# Shaping a nanobody against Peptidase M15

The target is Peptidase M15 from Bacteroidota, possibly a single domain of the protein: MNMHLSTLQMLQQARTIAGIPFKINSGYRTKAHNAKVGGVKNSSHTRGYAIDIATTTATQPKIIAALRSAGFRRIGIYKSFVHADNDPSLPTPATWYY

The starting binder is a 118-residue nanobody: QVQLVETGGGLVQAGGSLRLSCATSGFTGDPDFMGWYRQAPGKERELVASIILEDMTAYADSVKGRFTISRDNAKNTISLEMNSLKPDDTAVYYCNIQYYLEVPGENWGQGTQVTVSS

Co-folded model of the target and the binder:
Amino acid sequence: MNMHLSTLQMLQQARTIAGIPFKINSGYRTKAHNAKVGGVKNSSHTRGYAIDIATTTATQPKIIAALRSAGFRRIGIYKSFVHADNDPSLPTPATWYY
Amino acid sequence: QVQLVETGGGLVQAGGSLRLSCATSGFTGDPDFMGWYRQAPGKERELVASIILEDMTAYADSVKGRFTISRDNAKNTISLEMNSLKPDDTAVYYCNIQYYLEVPGENWGQGTQVTVSS
């Protein structure tokens, strides 16, 4: 799976800003977990603009703030992870919740 | 502390190929990031190729299709296969390895010089 270098560099910056480890889900969430968003969210991942970061209730606000500071303009907020992408083919900015 | 030793540089004609190697020691476990950077005189060090987690890759547009990064876990080495080299590829090349996906710190090897003549 290929990632755009700019997306990787933004992710490195977000991790540095956050100052806590990111646990990266390799874009694989179970189909049961991600069924409702699989079409659109999977497209950002297959185009190499997206990453999913595991979060807890305690870490999620800090991780979201770091992702925004690093330049991610599309943020999906889920119970146990956050999706971030900078896919130029999708409506931007965007924040959504599940 | 992680030790990084880059080898394989040299002088090559445009259109030629080189294979760089990065020997790593002092690393235990699986890094989230492995990358090759380059720095030309008077320019900033730039990331050109990377492996993220186990099998995701990212390449600078200027090297896509010409450079291939790979890792040999058994030998603790990271390689950069460089084909179709251009004079603009002339630089000192550095590898870097991080346990976490973060901006690299100040721990760098000596690098290996690649010079591509016309």
């Amino acid at each position: 799976m290929n990632m755009h270098l700019s997306t990787l560099q933004m992710l490195q910056q977000a991790r540095t800003i956050a100052g806590i480890p990111f646990k990266i889900n390799s874009g694989y969430r179970t189909k049961a977990h991600n069924a409702k968003v699989g079409g659109v969210k999977n497209s950002s991942h297959t185009r190499g603009y997206a990453i999913d970061i595991a979060t807890t209730t305690a870490t999620q606000p800090k991780i979201i703030a770091a992702l925004r500071s690093a330049g991610f303009r599309r943020i999906g907020i889920y119970k146990s992870f956050v999706h971030a992408d900078n896919d130029p083919s999708l409506p931007t900015p965007a924040t959504w919740y599940y | 502390q992680v030790q990084l030793v880059e080898t394989g540089g040299g002088l090559v004609q445009a259109g030629g190929s080189l294979r760089l190697s990065c020997a790593t020691s002092g690393f235990t476990g699986d890094p989230d990031f492995m990358g090759w950077y380059r720095q030309a005189p008077g320019k900033e060090r730039e990331l050109v190729a990377s492996i993220i987690l186990e099998d995701m890759t990212a390449y600078a547009d200027s090297v896509k299709g010409r450079f291939t990064i790979s890792r040999d876990n058994a030998k603790n080495t990271i390689s950069l296969e460089m084909n179709s080299l251009k004079p603009d590829d002339t630089a000192v090349y550095y590898c870097n390895i991080q346990y976490y996906l973060e901006v690299p710190g100040e721990n760098w090897g000596q690098g290996t010089q690649v010079t591509v003549s016309s």

The site combines a helix, carrying the target's L5, L8, L11, Q12 and R15, with the N-terminal tail and a loop around P21 to I24. The nanobody's CDR2 lies along the tail and early helix, while CDR3 meets the later helix and the loop. Numbering is sequential along each chain, and all substitutions are in the binder.

Every structure here, and every gain, loss or tie in binding, comes from computation rather than measurement.

## 1. What does T57R + A58V + Y100L do?

In CDR2, T57 hydrogen-bonds to the target's tail and A58 sits against its M3, L5 and L8. In CDR3, Y100 rests on the target's R15 and P21. Predicted affinity falls sharply. No reliable bound structure emerges, so crowding around position 58 or the lost ring at 100 are only guesses.

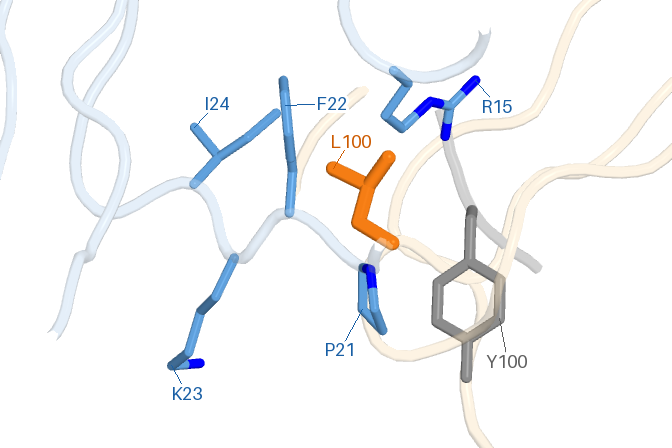
Y100L near the target's R15, P21 and F22, with the old side chain gray, the new one orange and target residues blue. Each close-up shows one of several predicted models, with close polar atoms joined by dashes; the text counts only contacts that most of the models share.

## 2. How does D55R + M56E + L101G fare?

D55 grazes the target's M1, M56 lies against its M1 and M3, and L101 covers its L11 and I24. Computed binding goes down. The pose is uncertain, but giving up two greasy side chains on greasy surfaces is a plausible cost.

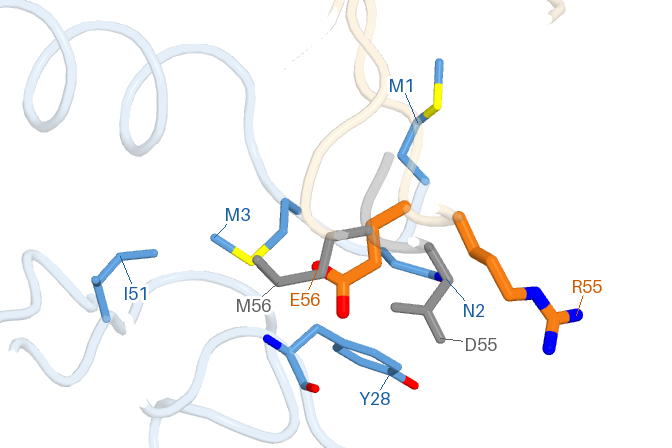
M56E and D55R beside the target's M1, N2 and M3.

## 3. What about S50R + D55Y + L101Y?

S50 only brushes the target's L5 and L8, D55 its M1, and L101 again starts on its L11 and I24. The set is computed to be strongly unfavorable. No dependable pose results, though a long, charged arginine beside those leucines seems an awkward fit.

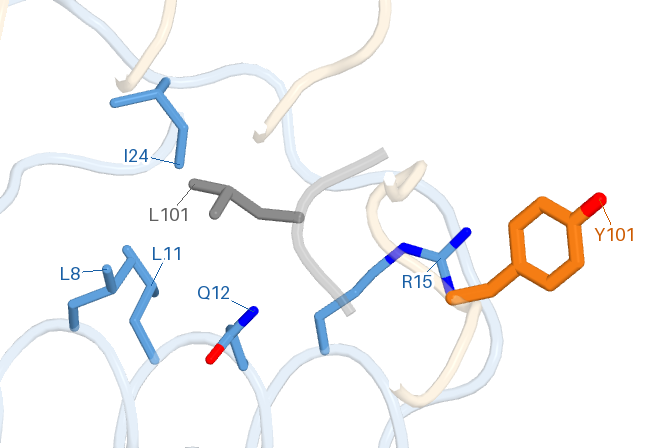
L101Y laid onto the earlier pose, near the target's L11 and I24.

## 4. Where does I52L + Y100F + P104G lead?

I52 contacts the target's L8, Y100 leans on its R15 and P21, and P104 skims its Q12. Predicted affinity rises sharply, making this the best design so far.

The pose shifts. L52 reaches both L8 and L11 of the target. F100 settles among its L11, R15, F22 and I24, with backbone hydrogen bonds to R15 and F22, while G104 just brushes R15. The binder's F33 and Y37 pick up the target's Q12 and its L47 picks up Q9, though some tail contacts go. Dropping the hydroxyl may let the ring enter a nonpolar hollow, but the three substitutions share the credit.

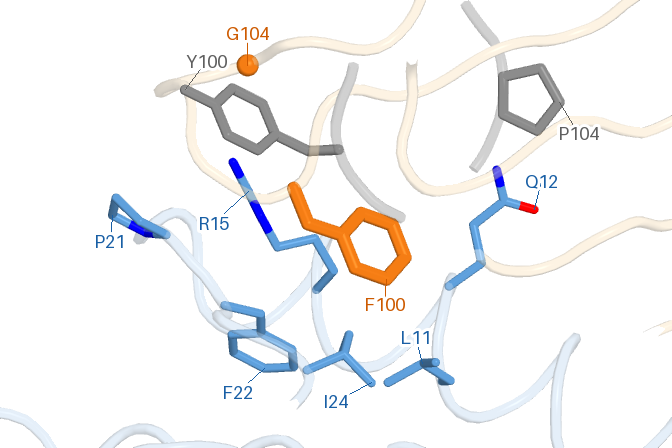
Y100F and P104G with the target's L11, R15, F22 and I24.

## 5. What follows from L52I + T57I?

L52 lies on the target's L8 and L11, and T57 pairs through backbone with its N2 and M3. Computed binding drops steeply. Both new residues keep those contacts, and the binder's M56 loses the target's Y28. Isoleucine's earlier branch may fit the helix less well, but the contacts offer little explanation.

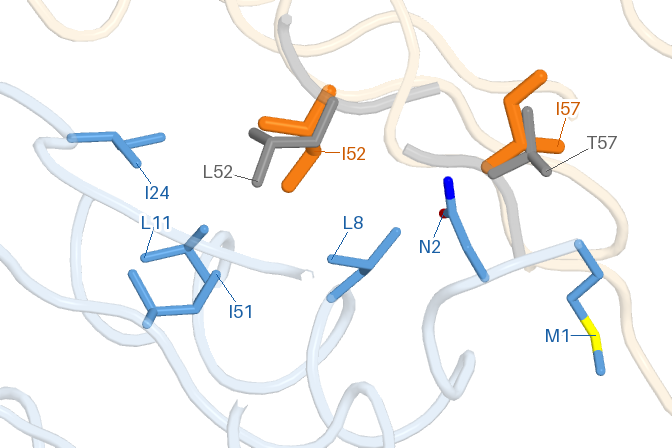
T57I and L52I by the target's N2, L8 and L11.

## 6. How does D32T + T57I + Y99N compare?

D32 in CDR1 has no lasting target contact, T57 holds the tail, and Y99 grazes the target's R15. Computed binding goes up, and all three substitutions carry forward.

T32 brushes the target's I24, N99 still grazes R15, and I57 keeps the backbone pairing. The binder's E106 loses a hydrogen bond to the target's Q12. None of this clearly explains the gain, but T57I is evidently tolerable here, which casts suspicion on L52I in step 5.

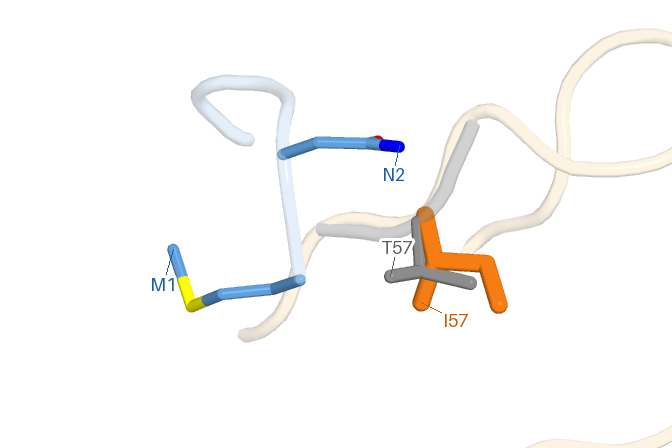
T57I beside the target's M1 and N2.

## 7. What happens with M56L + Y59H + F100Q?

M56 touches the target's M3, G27 and Y28, Y59 covers its M1, and F100 fills the hollow between helix and loop. Predicted affinity falls a long way. There is no trustworthy pose, but polar glutamine is probably a poor replacement for a ring among nonpolar residues.

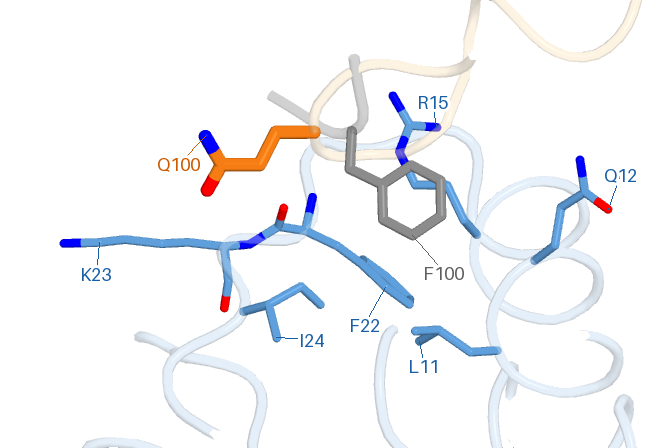
F100Q laid onto the earlier pose, among the target's L11, R15, F22 and I24.

## 8. And with D55R + M56L + F100H?

D55 now has a backbone hydrogen bond with the target's N2, while M56 and F100 start as in step 7. The combination is computed to be highly unfavorable, again without a settled pose. Histidine may be too polar for the hollow, although M56L appears in both steps and could also be responsible.

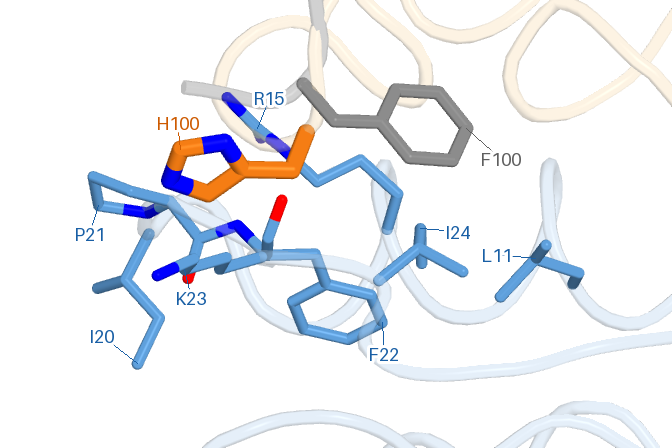
F100H laid onto the earlier pose, near the target's L11, R15 and F22.

## 9. What comes of L53N + F100L?

L53 and F100 both press on the target's I24, with F100 also against its L11, R15 and F22. Computed binding goes far down. L100 keeps the backbone hydrogen bonds but stops packing against L11 and F22, and N53 hardly reaches I24. Thinner nonpolar coverage is the likely cost.

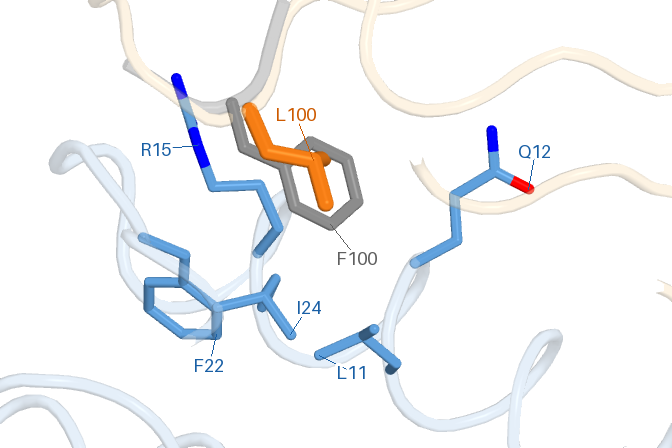
F100L with the target's L11, R15, F22 and I24.

## 10. How does L52I + E102A turn out?

L52 sits on the target's L8 and L11, and E102 has a backbone hydrogen bond with its R15. Predicted affinity drops substantially. Those contacts survive, while the binder's M56 leaves the target's Y28. Isoleucine's shape is again a suspect, as is removing a negative charge near R15.

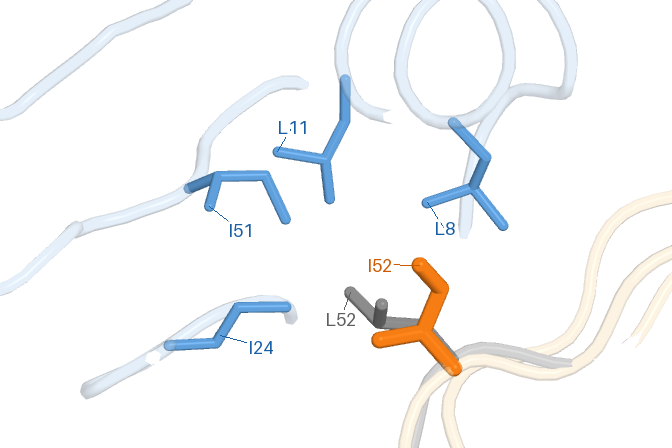
L52I facing the target's L8 and L11.

## 11. What is the effect of T32S + L52I + A58L?

T32 skims the target's I24, L52 meets its L8 and L11, and A58 nestles among its M3, H4, L5 and L8. Computed binding goes down heavily, with no convincing pose. Both enlargements of A58 have now accompanied this result, suggesting tight quarters, though neither came alone.

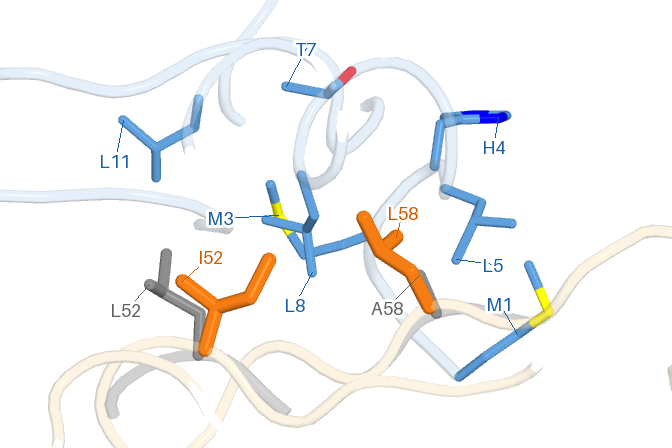
A58L and L52I laid onto the earlier pose, by the target's M3, L5, L8 and L11.

## 12. Where does F33I + L52I + I57P land?

F33 lies against the target's L8 and Q12, L52 against its L8 and L11, and I57 pairs with its tail. The trio is computed to be very unfavorable. I33 loses L8, I52 loses L11, and P57 keeps its bond to M3 but not N2. Proline has no backbone NH to donate, which probably loosens the tail just as helix packing thins.

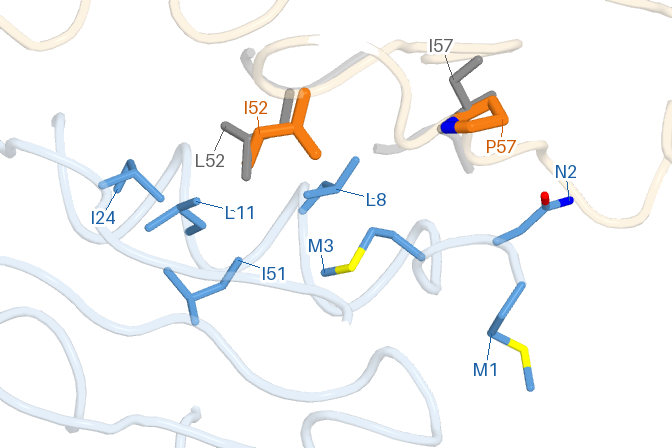
L52I and I57P near the target's N2, M3, L8 and L11.

## 13. What does D55E + I57P + Y59R change?

D55 bonds to the target's N2, I57 to its N2 and M3, and Y59 rests on its M1. Predicted affinity falls. R59 still touches M1, but E55 has no lasting contact and P57 merely grazes N2. The broken backbone pairing is the likeliest cause.

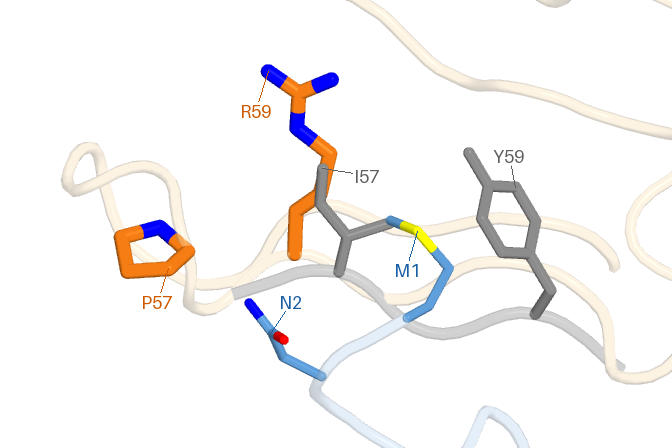
I57P and Y59R by the target's M1 and N2, with the old binder laid onto the new pose.

## 14. How about L53W + E102Q?

L53 contacts the target's I24, and E102 has its backbone bond with the target's R15. Computed binding declines sharply. The contacts persist and so do not explain it. Tryptophan may be too bulky, or, as in step 10, the lost charge may matter.

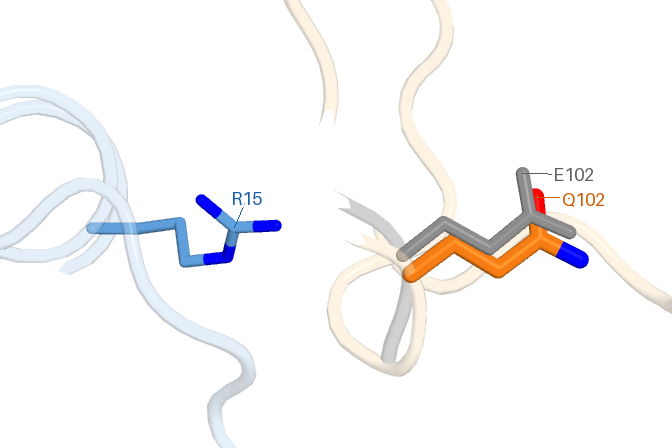
E102Q beside the target's R15.

## 15. What does Q98D + G105S bring?

In CDR3, Q98 hydrogen-bonds to the target's Q12, while G105 makes no regular contact. The pair is computed to be favorable and gives the best design so far.

D98 forms a salt bridge with the target's R15, which S105 lightly touches. The binder's N99 gains a backbone bond with R15 and its E106 regains Q12, although M56 loses the target's Y28. Charge pairing is an appealing explanation, but D98 is not tested alone.

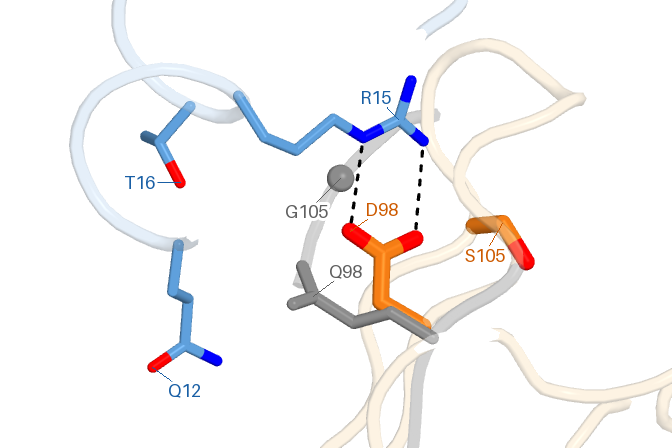
Q98D and G105S near the target's Q12 and R15.

## 16. What results from T32W + D55N + N99W?

T32 brushes the target's I24, while D55 and N99 have backbone bonds with its N2 and R15, respectively. Computed binding goes down.

Those bonds remain, and W32 reaches the target's L11, R15, F22 and I24 and hydrogen-bonds to its Q12. However, the binder's Y37 and N96 lose their bonds to Q12. The large ring may crowd a hollow that F100 already occupies, disturbing the polar network nearby.

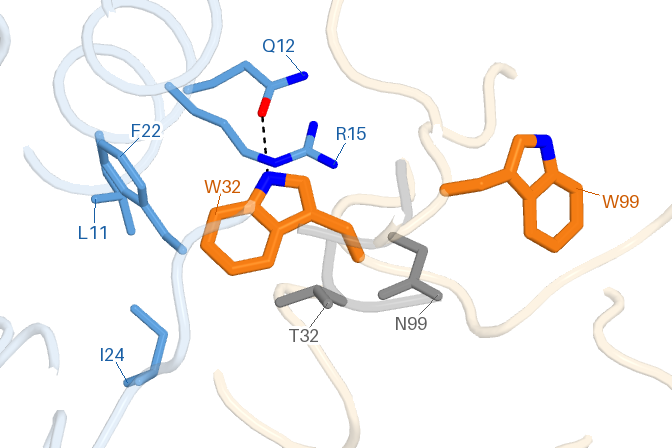
T32W and N99W with the target's L11, Q12, R15 and F22.

## What this target wants

The overall best design comes from step 15 and carries D32T + I52L + T57I + Q98D + Y99N + Y100F + P104G + G105S. Its interface is confidently modelled, and its predicted affinity is far above the start: QVQLVETGGGLVQAGGSLRLSCATSGFTGDPTFMGWYRQAPGKERELVASILLEDMIAYADSVKGRFTISRDNAKNTISLEMNSLKPDDTAVYYCNIDNFLEVGSENWGQGTQVTVSS

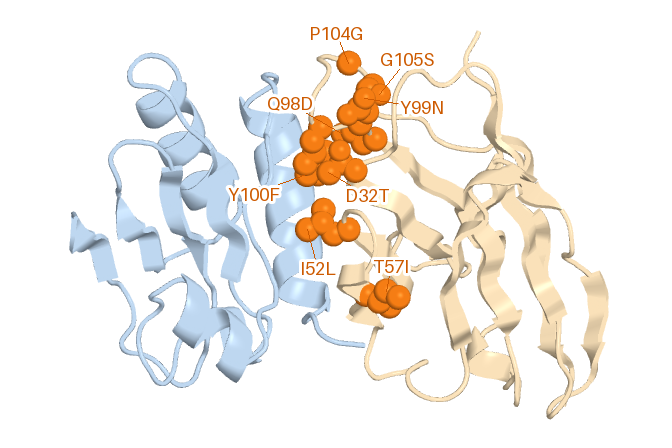
The final complex, with the target pale blue, the binder pale orange and the side chains that differ from the start as orange spheres.

Because substitutions come in groups, preferences at single positions are inferences. The predictions favor a nonpolar core: phenylalanine at binder position 100 among the target's L11, R15, F22 and I24, leucine at 52 and phenylalanine at 33 on the helix, and leucine at 53 on the target's I24. Along the tail, they favor methionine at 56, a residue at 57 that can pair through its backbone, and a small alanine at 58.

Around that core, they favor acidic side chains at 98 and 102 near the target's R15, and hydrogen bonds from the binder's Y37, N96 and E106 to the target's Q12. They lean against isoleucine at 52, proline at 57, smaller or more polar residues at 100, and extra bulk at 32, 53 or 58, even when that bulk adds contacts.